# A nanobody against a Geobacillus heme-degrading monooxygenase

An arginine on one of the target's helices is the landmark of this site, where the starting nanobody surrounds it with framework and CDR3 side chains. The target is a heme-degrading monooxygenase from Geobacillus. All structures and binding effects here come from computation, and none has been measured.

Target sequence: MTAMYLVANEIRVKKGFASQLVKRFEERKGIEKAPGFVRLDILVNEQPNNYDEVRVCTMWETKDAFIGWTKSEAFRKAHDQRGKAPLDYVLGNQMYAYEVALTFGG

Starting nanobody: QVQLQESGGGLVQAGGSLRLSCAASGSIGFIIAMGWYRQAPGKQREFVAISAPFFTSYAGSVKGRFTISRDNAKNTVYLQMNSLEPEDTAVYYCNVVTLFGIYWGQGTQVTVSA

Modelled complex:
């Protein structure tokens, strides 16, 4: 009855810095244990001349699962930047949310 | 870095109202969510309310009595607390989640007397 839910964070970074941002996600902990989490994809697009794009996509069994995660300790741990290098190469971001209308695969 | 300044707590009689404010400054252009948590004496910290780009949500115990709102121009989140009960007595903490980190305020005491 309920559709899966995808939340995407489109992040623009200084040209040449996509891999540096991707490395920050290698140490992520906790989101994979959130109820209703399906998967996390980190996508890179280096085609623009003046910046790189990194898109952080999370897939959830339902919209309510995503909402529950945003209220949880796991969400707070996933965004904890204590002891991390500053992200001064980030130029901006935009968030999008989608109901998954169709999905095909194995 | 994000710095948080909370205000608006205090002592109020049951049935009364308070409005909490939390102003964020610093690297604030990437805020994902702003919210409120509270901790009563001898209890674990608990969720109260969250404002995110696509939704707001409330703990069941405060739904209908508390309203979270946001002034994006000032990067400030508010918690309007109506029909306060003694069980609402707690330190209220502002929480801001950004792309770069999670930040907590120092807390503001709310005391509701019978």
């Amino acid at each position: 009855m309920t559709a899966m839910y995808l939340v995407a964070n489109e992040i623009r970074v200084k040209k040449g810095f996509a891999s540096q941002l991707v490395k920050r996600f290698e140490e992520r902990k906790g989101i994979e244990k959130a109820p209703g989490f399906v998967r996390l994809d980190i996508l890179v697009n280096e085609q623009p001349n003046n910046y790189d794009e990194v898109r952080v996509c999370t897939m959830w069994e339902t919209k309510d699962a995503f909402i529950g995660w945003t209220k949880s300790e796991a969400f707070r741990k996933a965004h904890d930047q204590r002891g991390k290098a500053p992200l001064d190469y980030v130029l901006g971001n935009q968030m999008y949310a989608y109901e998954v209308a169709l999905t095909f695969g194995g | 870095q994000v710095q948080l300044q909370e205000s608006g707590g205090g002592l109020v009689q049951a049935g009364g109202s308070l409005r909490l404010s939390c102003a964020a400054s610093g690297s604030i252009g990437f805020i994902i969510a702003m919210g409120w948590y509270r901790q009563a004496p001898g209890k674990q910290r608990e969720f109260v309310a969250i404002s995110a780009p696509f939704f707001t949500s409330y703990a069941g115990s405060v739904k209908g009595r508390f309203t979270i709102s946001r002034d994006n121009a000032k990067n400030t989140v508010y918690l309007q607390m109506n029909s306060l009960e003694p069980e609402d007595t707690a330190v209220y903490y502002c929480n801001v989640v950004t792309l770069f980190g999670i930040y907590w305020g120092q807390g503001t005491q709310v005391t509701v007397s019978a």

Numbering runs sequentially along each chain, without an antibody numbering scheme. The landmark is target Arg76. Nearby, the binder's CDR2 spans a helix and a strand, while CDR1 lies along the strand. Each trial makes swaps in the parent, the best binder so far, and is compared with it.

## The helices and the neighbouring strand

Problem: What do Gly29Leu in CDR1 and Val97Phe in CDR3 do in trial 1?

Solution: The variant is predicted to bind more weakly. Gly29 grazes target Asn93 and Val97 has no stable contact. Both swaps add bulk, so crowding is possible, but the new complex is too uncertain to show it.

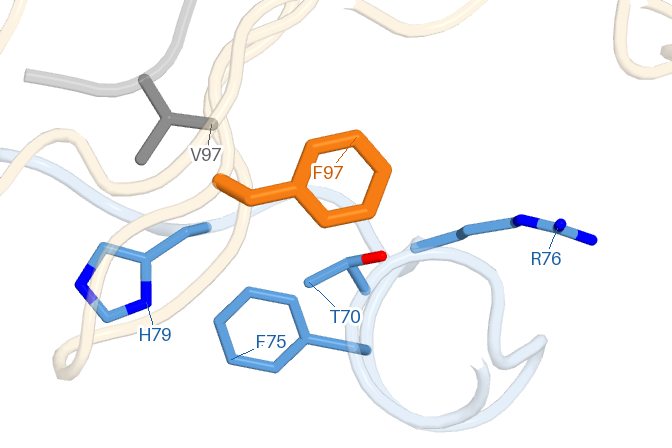
Val97Phe near target Thr70, Phe75, Arg76 and His79, with the old side chain gray, the new one orange and target residues blue. Here and below, any dashes link polar atoms that lie close in one sampled model; the discussion ignores those that don't recur across predictions.

Problem: How does CDR2 respond to Phe54Tyr and Phe55Val in trial 2?

Solution: The predicted effect is negative. Phe54 rests on target Met95, Tyr96 and Ala97, and Phe55 on target Phe66, Ile67 and Thr70. An added hydroxyl or a shorter side chain could disturb this largely nonpolar packing, though no reliable pose emerges.

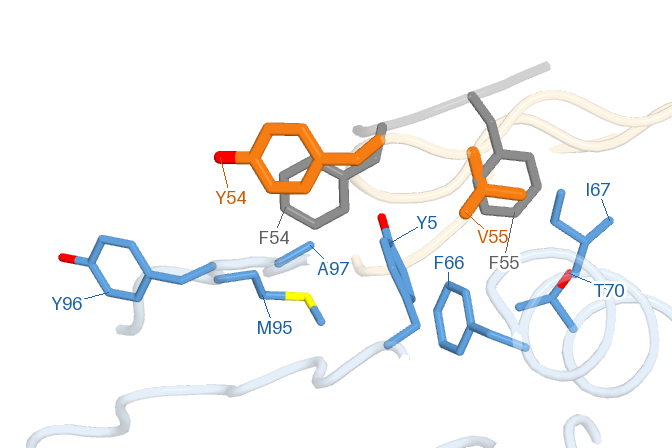
Phe54Tyr and Phe55Val beside target Phe66, Ile67, Met95 and Tyr96.

Problem: Trial 3 makes only Ala33Ser, in CDR1. What follows?

Solution: This design is predicted to bind more tightly and becomes the parent. Alanine has no lasting contact, whereas serine brushes target Phe75 and Arg76, and binder Ile102 gains packing on target Asp80. The small hydroxyl may improve the local fit, although no hydrogen bond to the target appears.

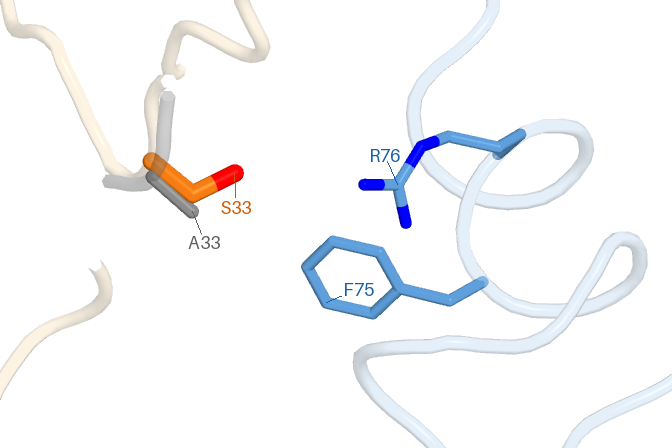
Ala33Ser near target Phe75 and Arg76.

## CDR3 and the aromatic contacts

Problem: What happens with Ile102Lys in CDR3, in trial 4?

Solution: Predicted binding is much weaker. Ile102 lies against target Arg76, His79 and Asp80, and forms a backbone hydrogen bond with that histidine. Lysine leaves the binder without a dependable pose, perhaps because it brings a positive charge close to the arginine.

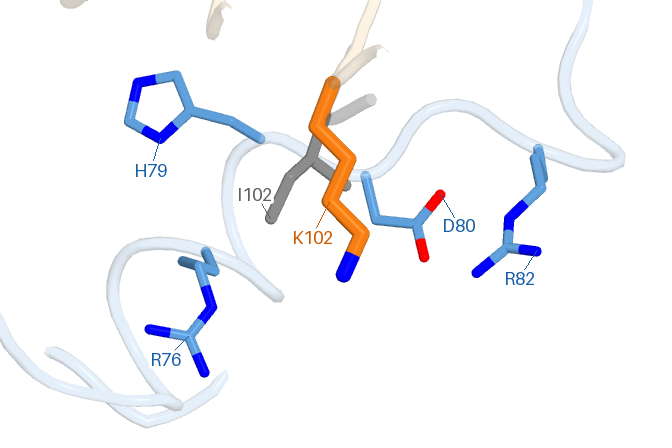
Ile102Lys among target Arg76, His79, Asp80 and Arg82.

Problem: Trial 5 combines Phe55Leu, Leu99Phe and Ile102Val. How does it fare?

Solution: The predicted effect is strongly negative. Leu99 normally touches target Ile11, while Phe55 and Ile102 cover the helices. All three positions stay hydrophobic, so shape may be the difficulty, but the placement is too doubtful to single out a swap.

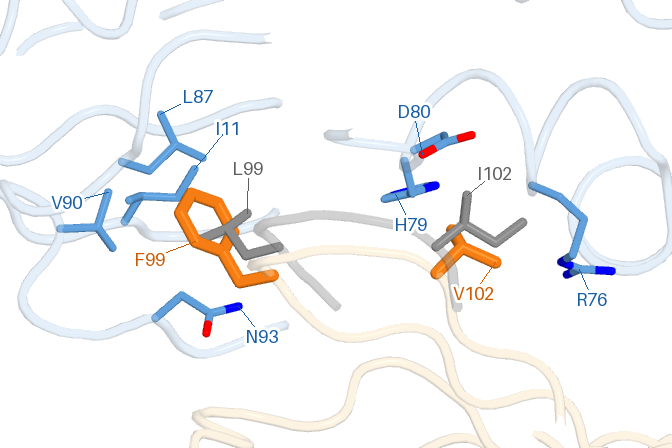
Leu99Phe and Ile102Val near target Ile11, Arg76, His79 and Leu87.

Problem: What comes of pairing Phe30Asn in CDR1 with Phe55Leu in trial 6?

Solution: The pair is predicted to bind far more weakly. Phe30 covers target Leu91, Gly92 and Asn93, and Phe55 covers the helix around target Ile67. Removing both rings may cost too much buried surface, though the new contacts cannot be modelled with confidence.

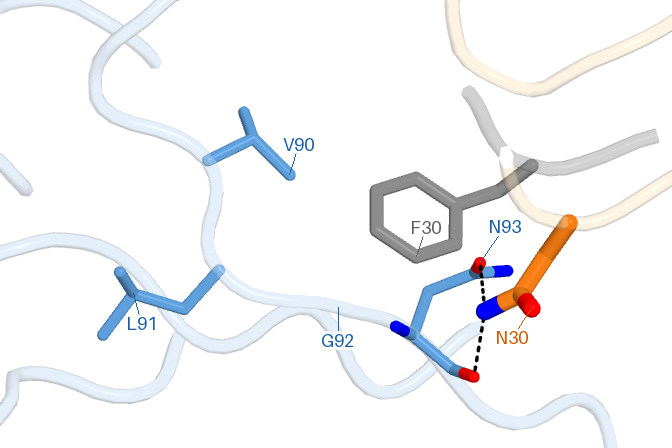
Phe30Asn beside target Val90, Leu91, Gly92 and Asn93.

Problem: What is the effect of Phe54Met with Phe100Tyr, in CDR3, in trial 7?

Solution: Binding is predicted to weaken. Met54 keeps the same partners, target Met95, Tyr96 and Ala97. Tyr100 retains target Leu87 but loses target Val90. Either that loss or the exchange of a flat ring for flexible methionine could be responsible.

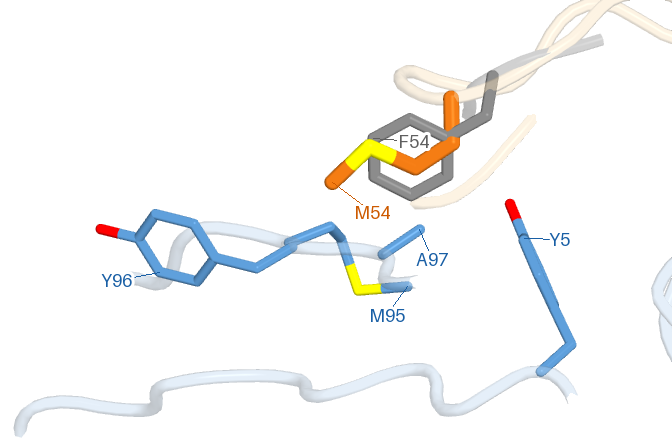
Phe54Met against target Tyr5, Met95, Tyr96 and Ala97.

## Around target His79

Problem: Trial 8 brings together Gly29Phe, Phe55Leu and Ile102Asn. What results?

Solution: The predicted effect is positive, and all three swaps enter the parent. Phe29, like glycine, has no persistent contact, and Leu55 keeps only target Ile67. Asn102 still packs on target Arg76 and Asp80, a polar setting that may suit an amide. The backbone bond to target His79 passes to binder Gly101, and Phe100 reaches target Leu21. This suggests that CDR3 resettles, but no single swap can take the credit.

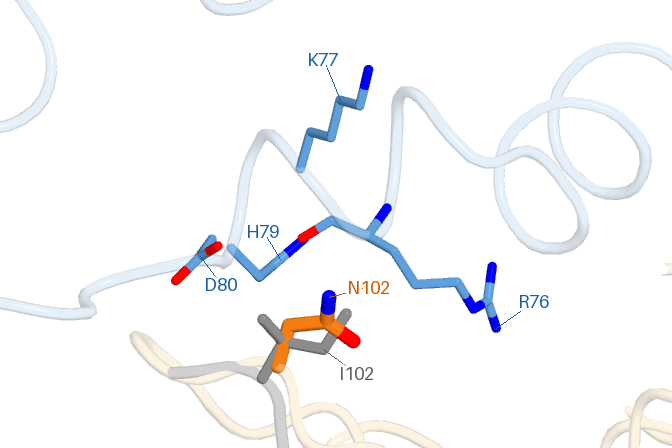
Ile102Asn beside target Arg76, Lys77, His79 and Asp80.

Problem: What does Thr98Asp in CDR3 do alone in trial 9?

Solution: It is predicted to bind much more weakly. Both residues only skim target His79, so the contacts do not explain the drop. The negative charge may be poorly accommodated, or the loop may change shape.

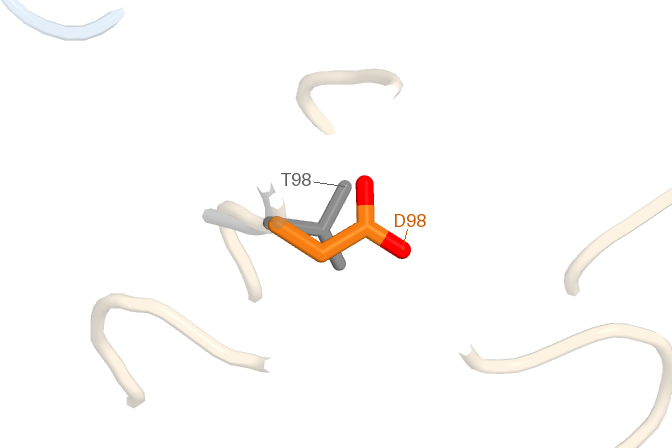
Thr98Asp, with no target residue close enough to be drawn.

Problem: How do Val97Leu and Phe100Met affect CDR3 in trial 10?

Solution: The predicted effect is large and negative. In this parent, Val97 fits against target Phe75, Arg76 and His79, while Phe100 meets target Leu21, Phe25, Gln81 and Leu87. No trustworthy pose remains. A longer residue at 97 could crowd the helix, and methionine may replace the ring poorly.

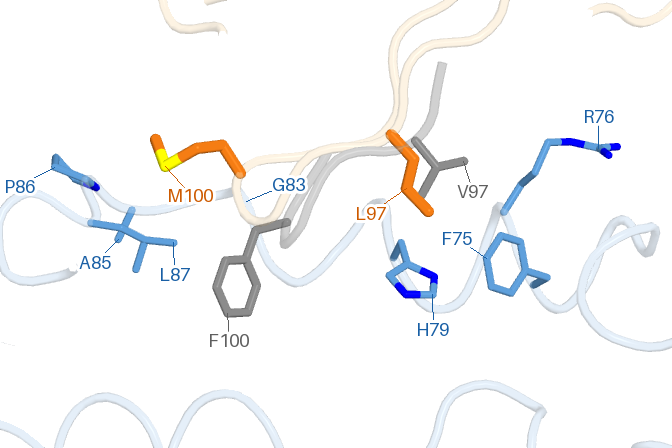
Val97Leu and Phe100Met near target Phe75, Arg76, His79 and Leu87.

## From the strand to target Lys71

Problem: Where do Phe30Asn, Ser57Asp in CDR2 and Asn102Tyr lead in trial 11?

Solution: The variant is predicted to bind more weakly. Asp57 turns a hydrogen bond with target Lys71 into a salt bridge. Asn30 bonds to the backbone of target Asn93, and Tyr102 to target Arg82. However, position 30 gives up target Val90, Leu91 and Gly92, and binder Asn95 loses its packing and hydrogen bond with target Arg76. These losses may outweigh the new bonds.

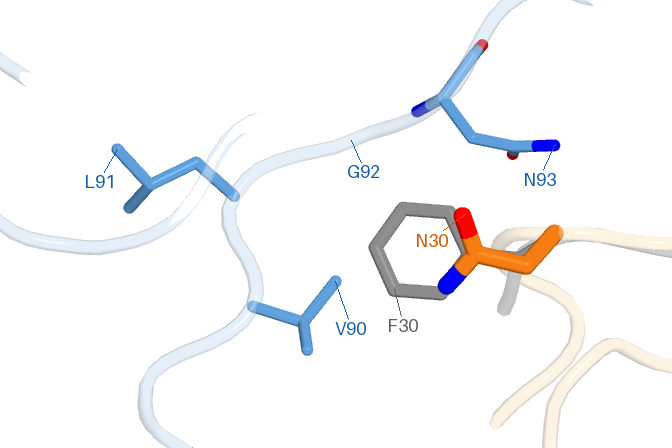
Phe30Asn along target Val90, Leu91, Gly92 and Asn93.

Problem: Trial 12 changes each CDR, with Ile32Met, Phe54His and Thr98Asn. What happens?

Solution: Predicted binding becomes far weaker. Ile32 and Phe54 share target Met95, Phe54 also meets target Phe66 and Ala97, and Thr98 grazes target His79. Polar histidine may suit the greasy patch poorly, but with three swaps and an uncertain pose, the cause stays open.

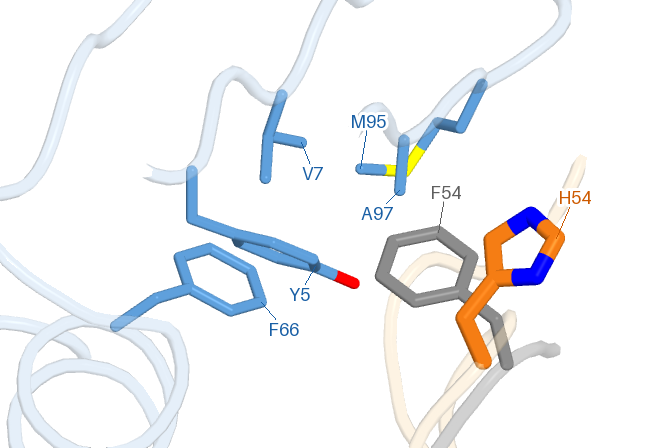
Phe54His among target Val7, Phe66, Met95 and Ala97.

Problem: What do Ala52Leu and Ser57Asp do to CDR2 in trial 13?

Solution: The design is predicted to bind more tightly, and both swaps are carried forward. Where alanine has no regular partner, Leu52 reaches target Phe66 and Thr70. Asp57 replaces serine's hydrogen bond with a salt bridge to target Lys71 and packs on that lysine and target Ile67. Filling a gap and pairing charges are both plausible gains, though their shares are unknown.

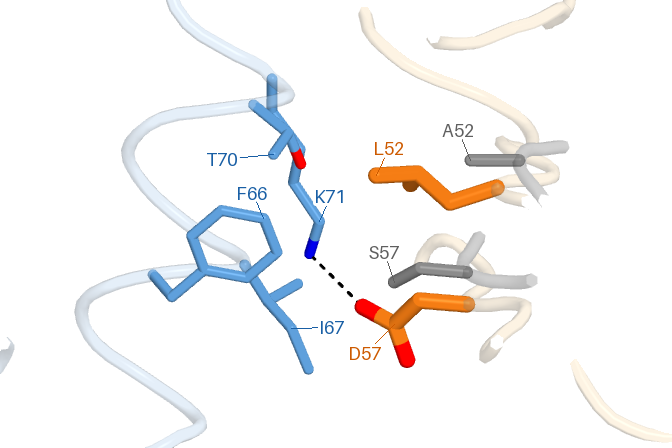
Ala52Leu and Ser57Asp facing target Phe66, Ile67, Thr70 and Lys71.

Problem: How does the same region take Ile50Pro, Leu55Ile and Asp57Phe in trial 14?

Solution: The predicted effect is sharply negative. Ile55 adds target Lys63 to its contacts, but Pro50 loses target Thr70, and Phe57 keeps the packing without the salt bridge. Binder Val97 also leaves target Arg76. Lost charge pairing and proline's backbone constraint may both contribute.

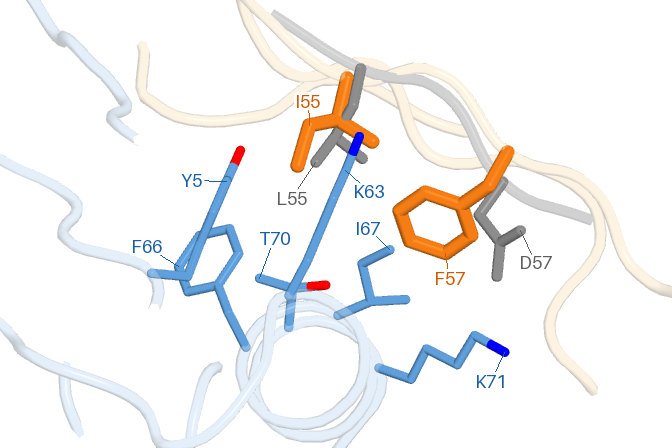
Leu55Ile and Asp57Phe near target Lys63, Phe66, Ile67 and Lys71.

## Target Arg76 and the flanking patches

Problem: What does Asn95Tyr in CDR3 do in trial 15?

Solution: Weaker binding is predicted. Tyrosine still packs on target Arg76 but lacks asparagine's hydrogen bond. Binder Tyr37 and Val97 lose their packing on the arginine, although Asn102 gains a bond to its backbone. The larger ring probably disrupts a close arrangement.

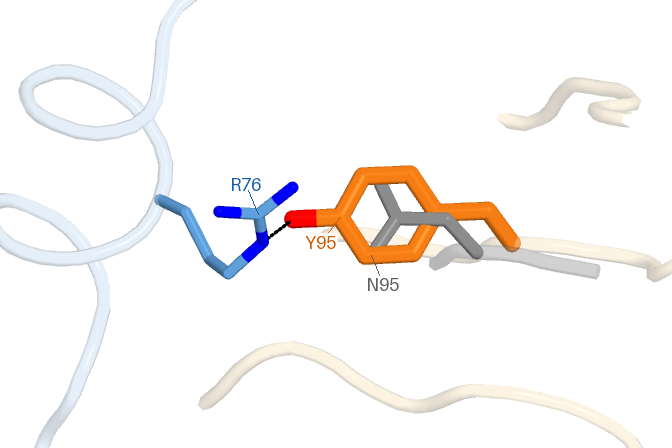
Asn95Tyr beside target Arg76.

Problem: Trial 16 joins Ile28Thr in CDR1 with Phe30Asn and Thr98Lys. What is the result?

Solution: Predicted binding is essentially unchanged, and the parent stays. Position 28 has no stable contact either way, Asn30 keeps only target Asn93, and Lys98 skims target His79 as threonine does. Binder Phe100 trades target Val90 for target Arg24 and Phe25, which may offset the lost strand packing. The ring at 30 appears dispensable in this combination.

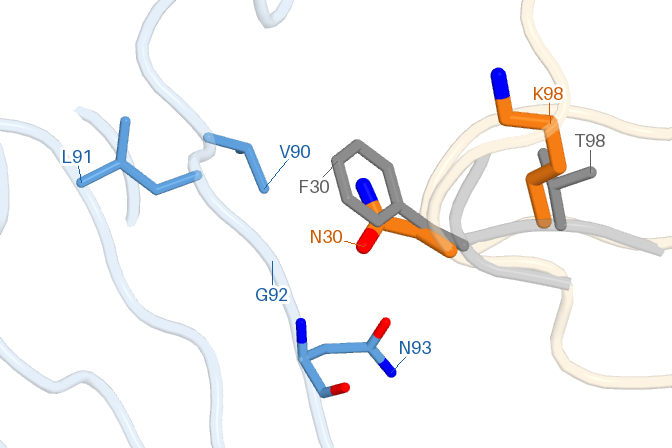
Phe30Asn and Thr98Lys, shown with target Val90, Leu91, Gly92 and Asn93.

Problem: What follows from Leu52Trp and Leu55Ile in trial 17?

Solution: The pair is predicted to bind much more weakly. Trp52 adds contacts with target Phe75 and Met95, and Ile55 with target Tyr5 and Lys63. Yet binder Pro53 leaves target Met95, Asp57 loses packing on target Lys71, and Gly101 loses its backbone bond to target His79. The bulky indole may shift the binder, though Ile55 could share the blame.

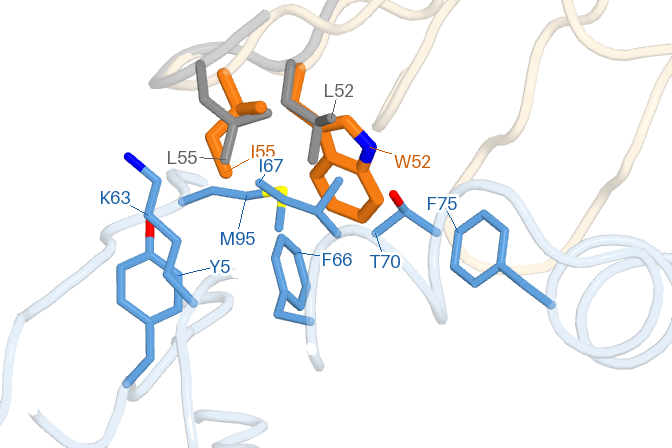
Leu52Trp and Leu55Ile among target Lys63, Phe66, Phe75 and Met95.

Problem: How do Ile50Val, Leu99Gln and Phe100Asp fare in trial 18?

Solution: Their predicted effect is negative. Val50 no longer reaches target Thr70. Gln99 exchanges packing on target Ile11 for a hydrogen bond to target Asn9, and Asp100 keeps target Leu87 but loses target Gln81 and Val90. Binder Asn95 also loses its bond to target Arg76. The new polar contact seems a poor substitute for the lost packing.

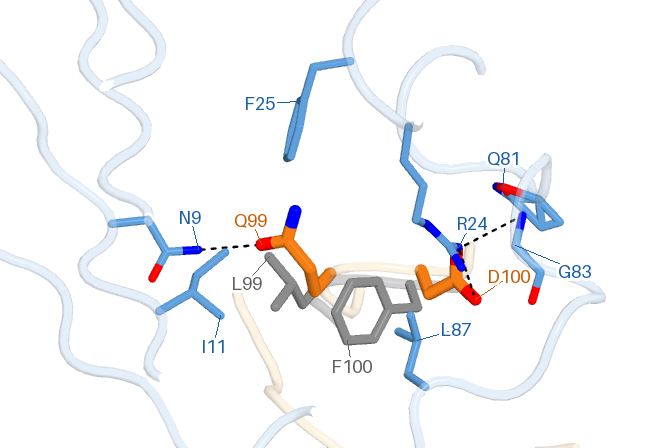
Leu99Gln and Phe100Asp near target Asn9, Ile11, Gln81 and Leu87.

Problem: What do Phe54Leu and Asp57Tyr do in trial 19?

Solution: The variant is predicted to bind far more weakly. Leu54 touches only target Tyr96, giving up target Val7, Phe66, Met95 and Ala97. Tyr57 keeps the packing but cannot form the salt bridge. Binder Leu52 and Leu55 both lose target Phe66, suggesting that CDR2 loosens as a whole.

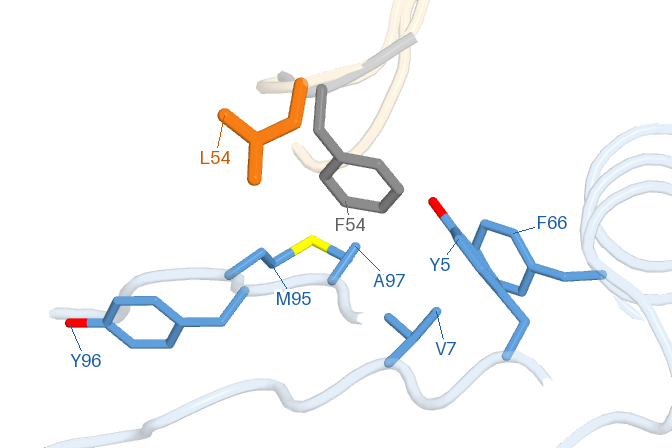
Phe54Leu near target Val7, Phe66, Met95, Tyr96 and Ala97.

## The whole interface

The best design comes from trial 13 and carries Gly29Phe, Ala33Ser, Ala52Leu, Phe55Leu, Ser57Asp and Ile102Asn. It is predicted to bind far more tightly than the start, with a confidently modelled interface.

Final nanobody: QVQLQESGGGLVQAGGSLRLSCAASGSIFFIISMGWYRQAPGKQREFVAISLPFLTDYAGSVKGRFTISRDNAKNTVYLQMNSLEPEDTAVYYCNVVTLFGNYWGQGTQVTVSA

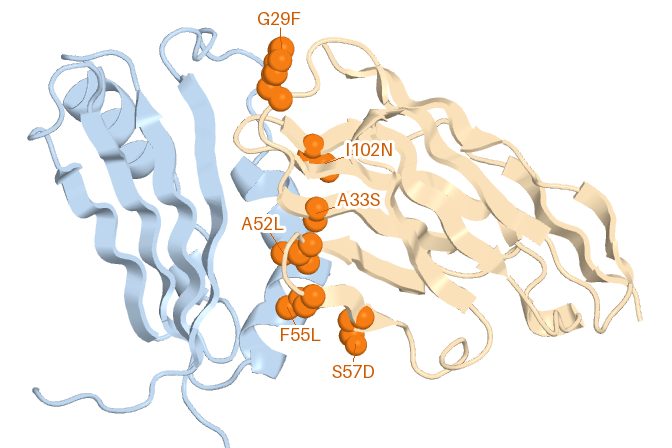
The final complex, with the target pale blue, the binder pale orange and the side chains that differ from the start as orange spheres.

Around target Arg76, the predictions favor a close fit, with hydrogen bonds from binder Tyr37 and Asn95 and packing from Val97, Asn102 and Trp104. A small serine at binder position 33 helps, and the backbone of Gly101 pairs with target His79.

On the patch formed by target Phe66, Ile67, Thr70 and Met95, they favor hydrophobic binder residues: Ile32, Ile50, Leu52, Phe54 and Leu55, with Asp57 alongside to meet target Lys71. Binder Leu99 and Phe100 cover target Ile11 and Leu87, while Phe30 on the strand seems more negotiable. Most of these preferences rest on combined swaps or untested contacts.

The clearest things to avoid in the binder, each tested alone, are lysine at 102, aspartate at 98 and tyrosine at 95. Combined swaps also caution against replacing Phe54 or Phe100, enlarging 97, and placing tryptophan at 52 or an aromatic ring at 57.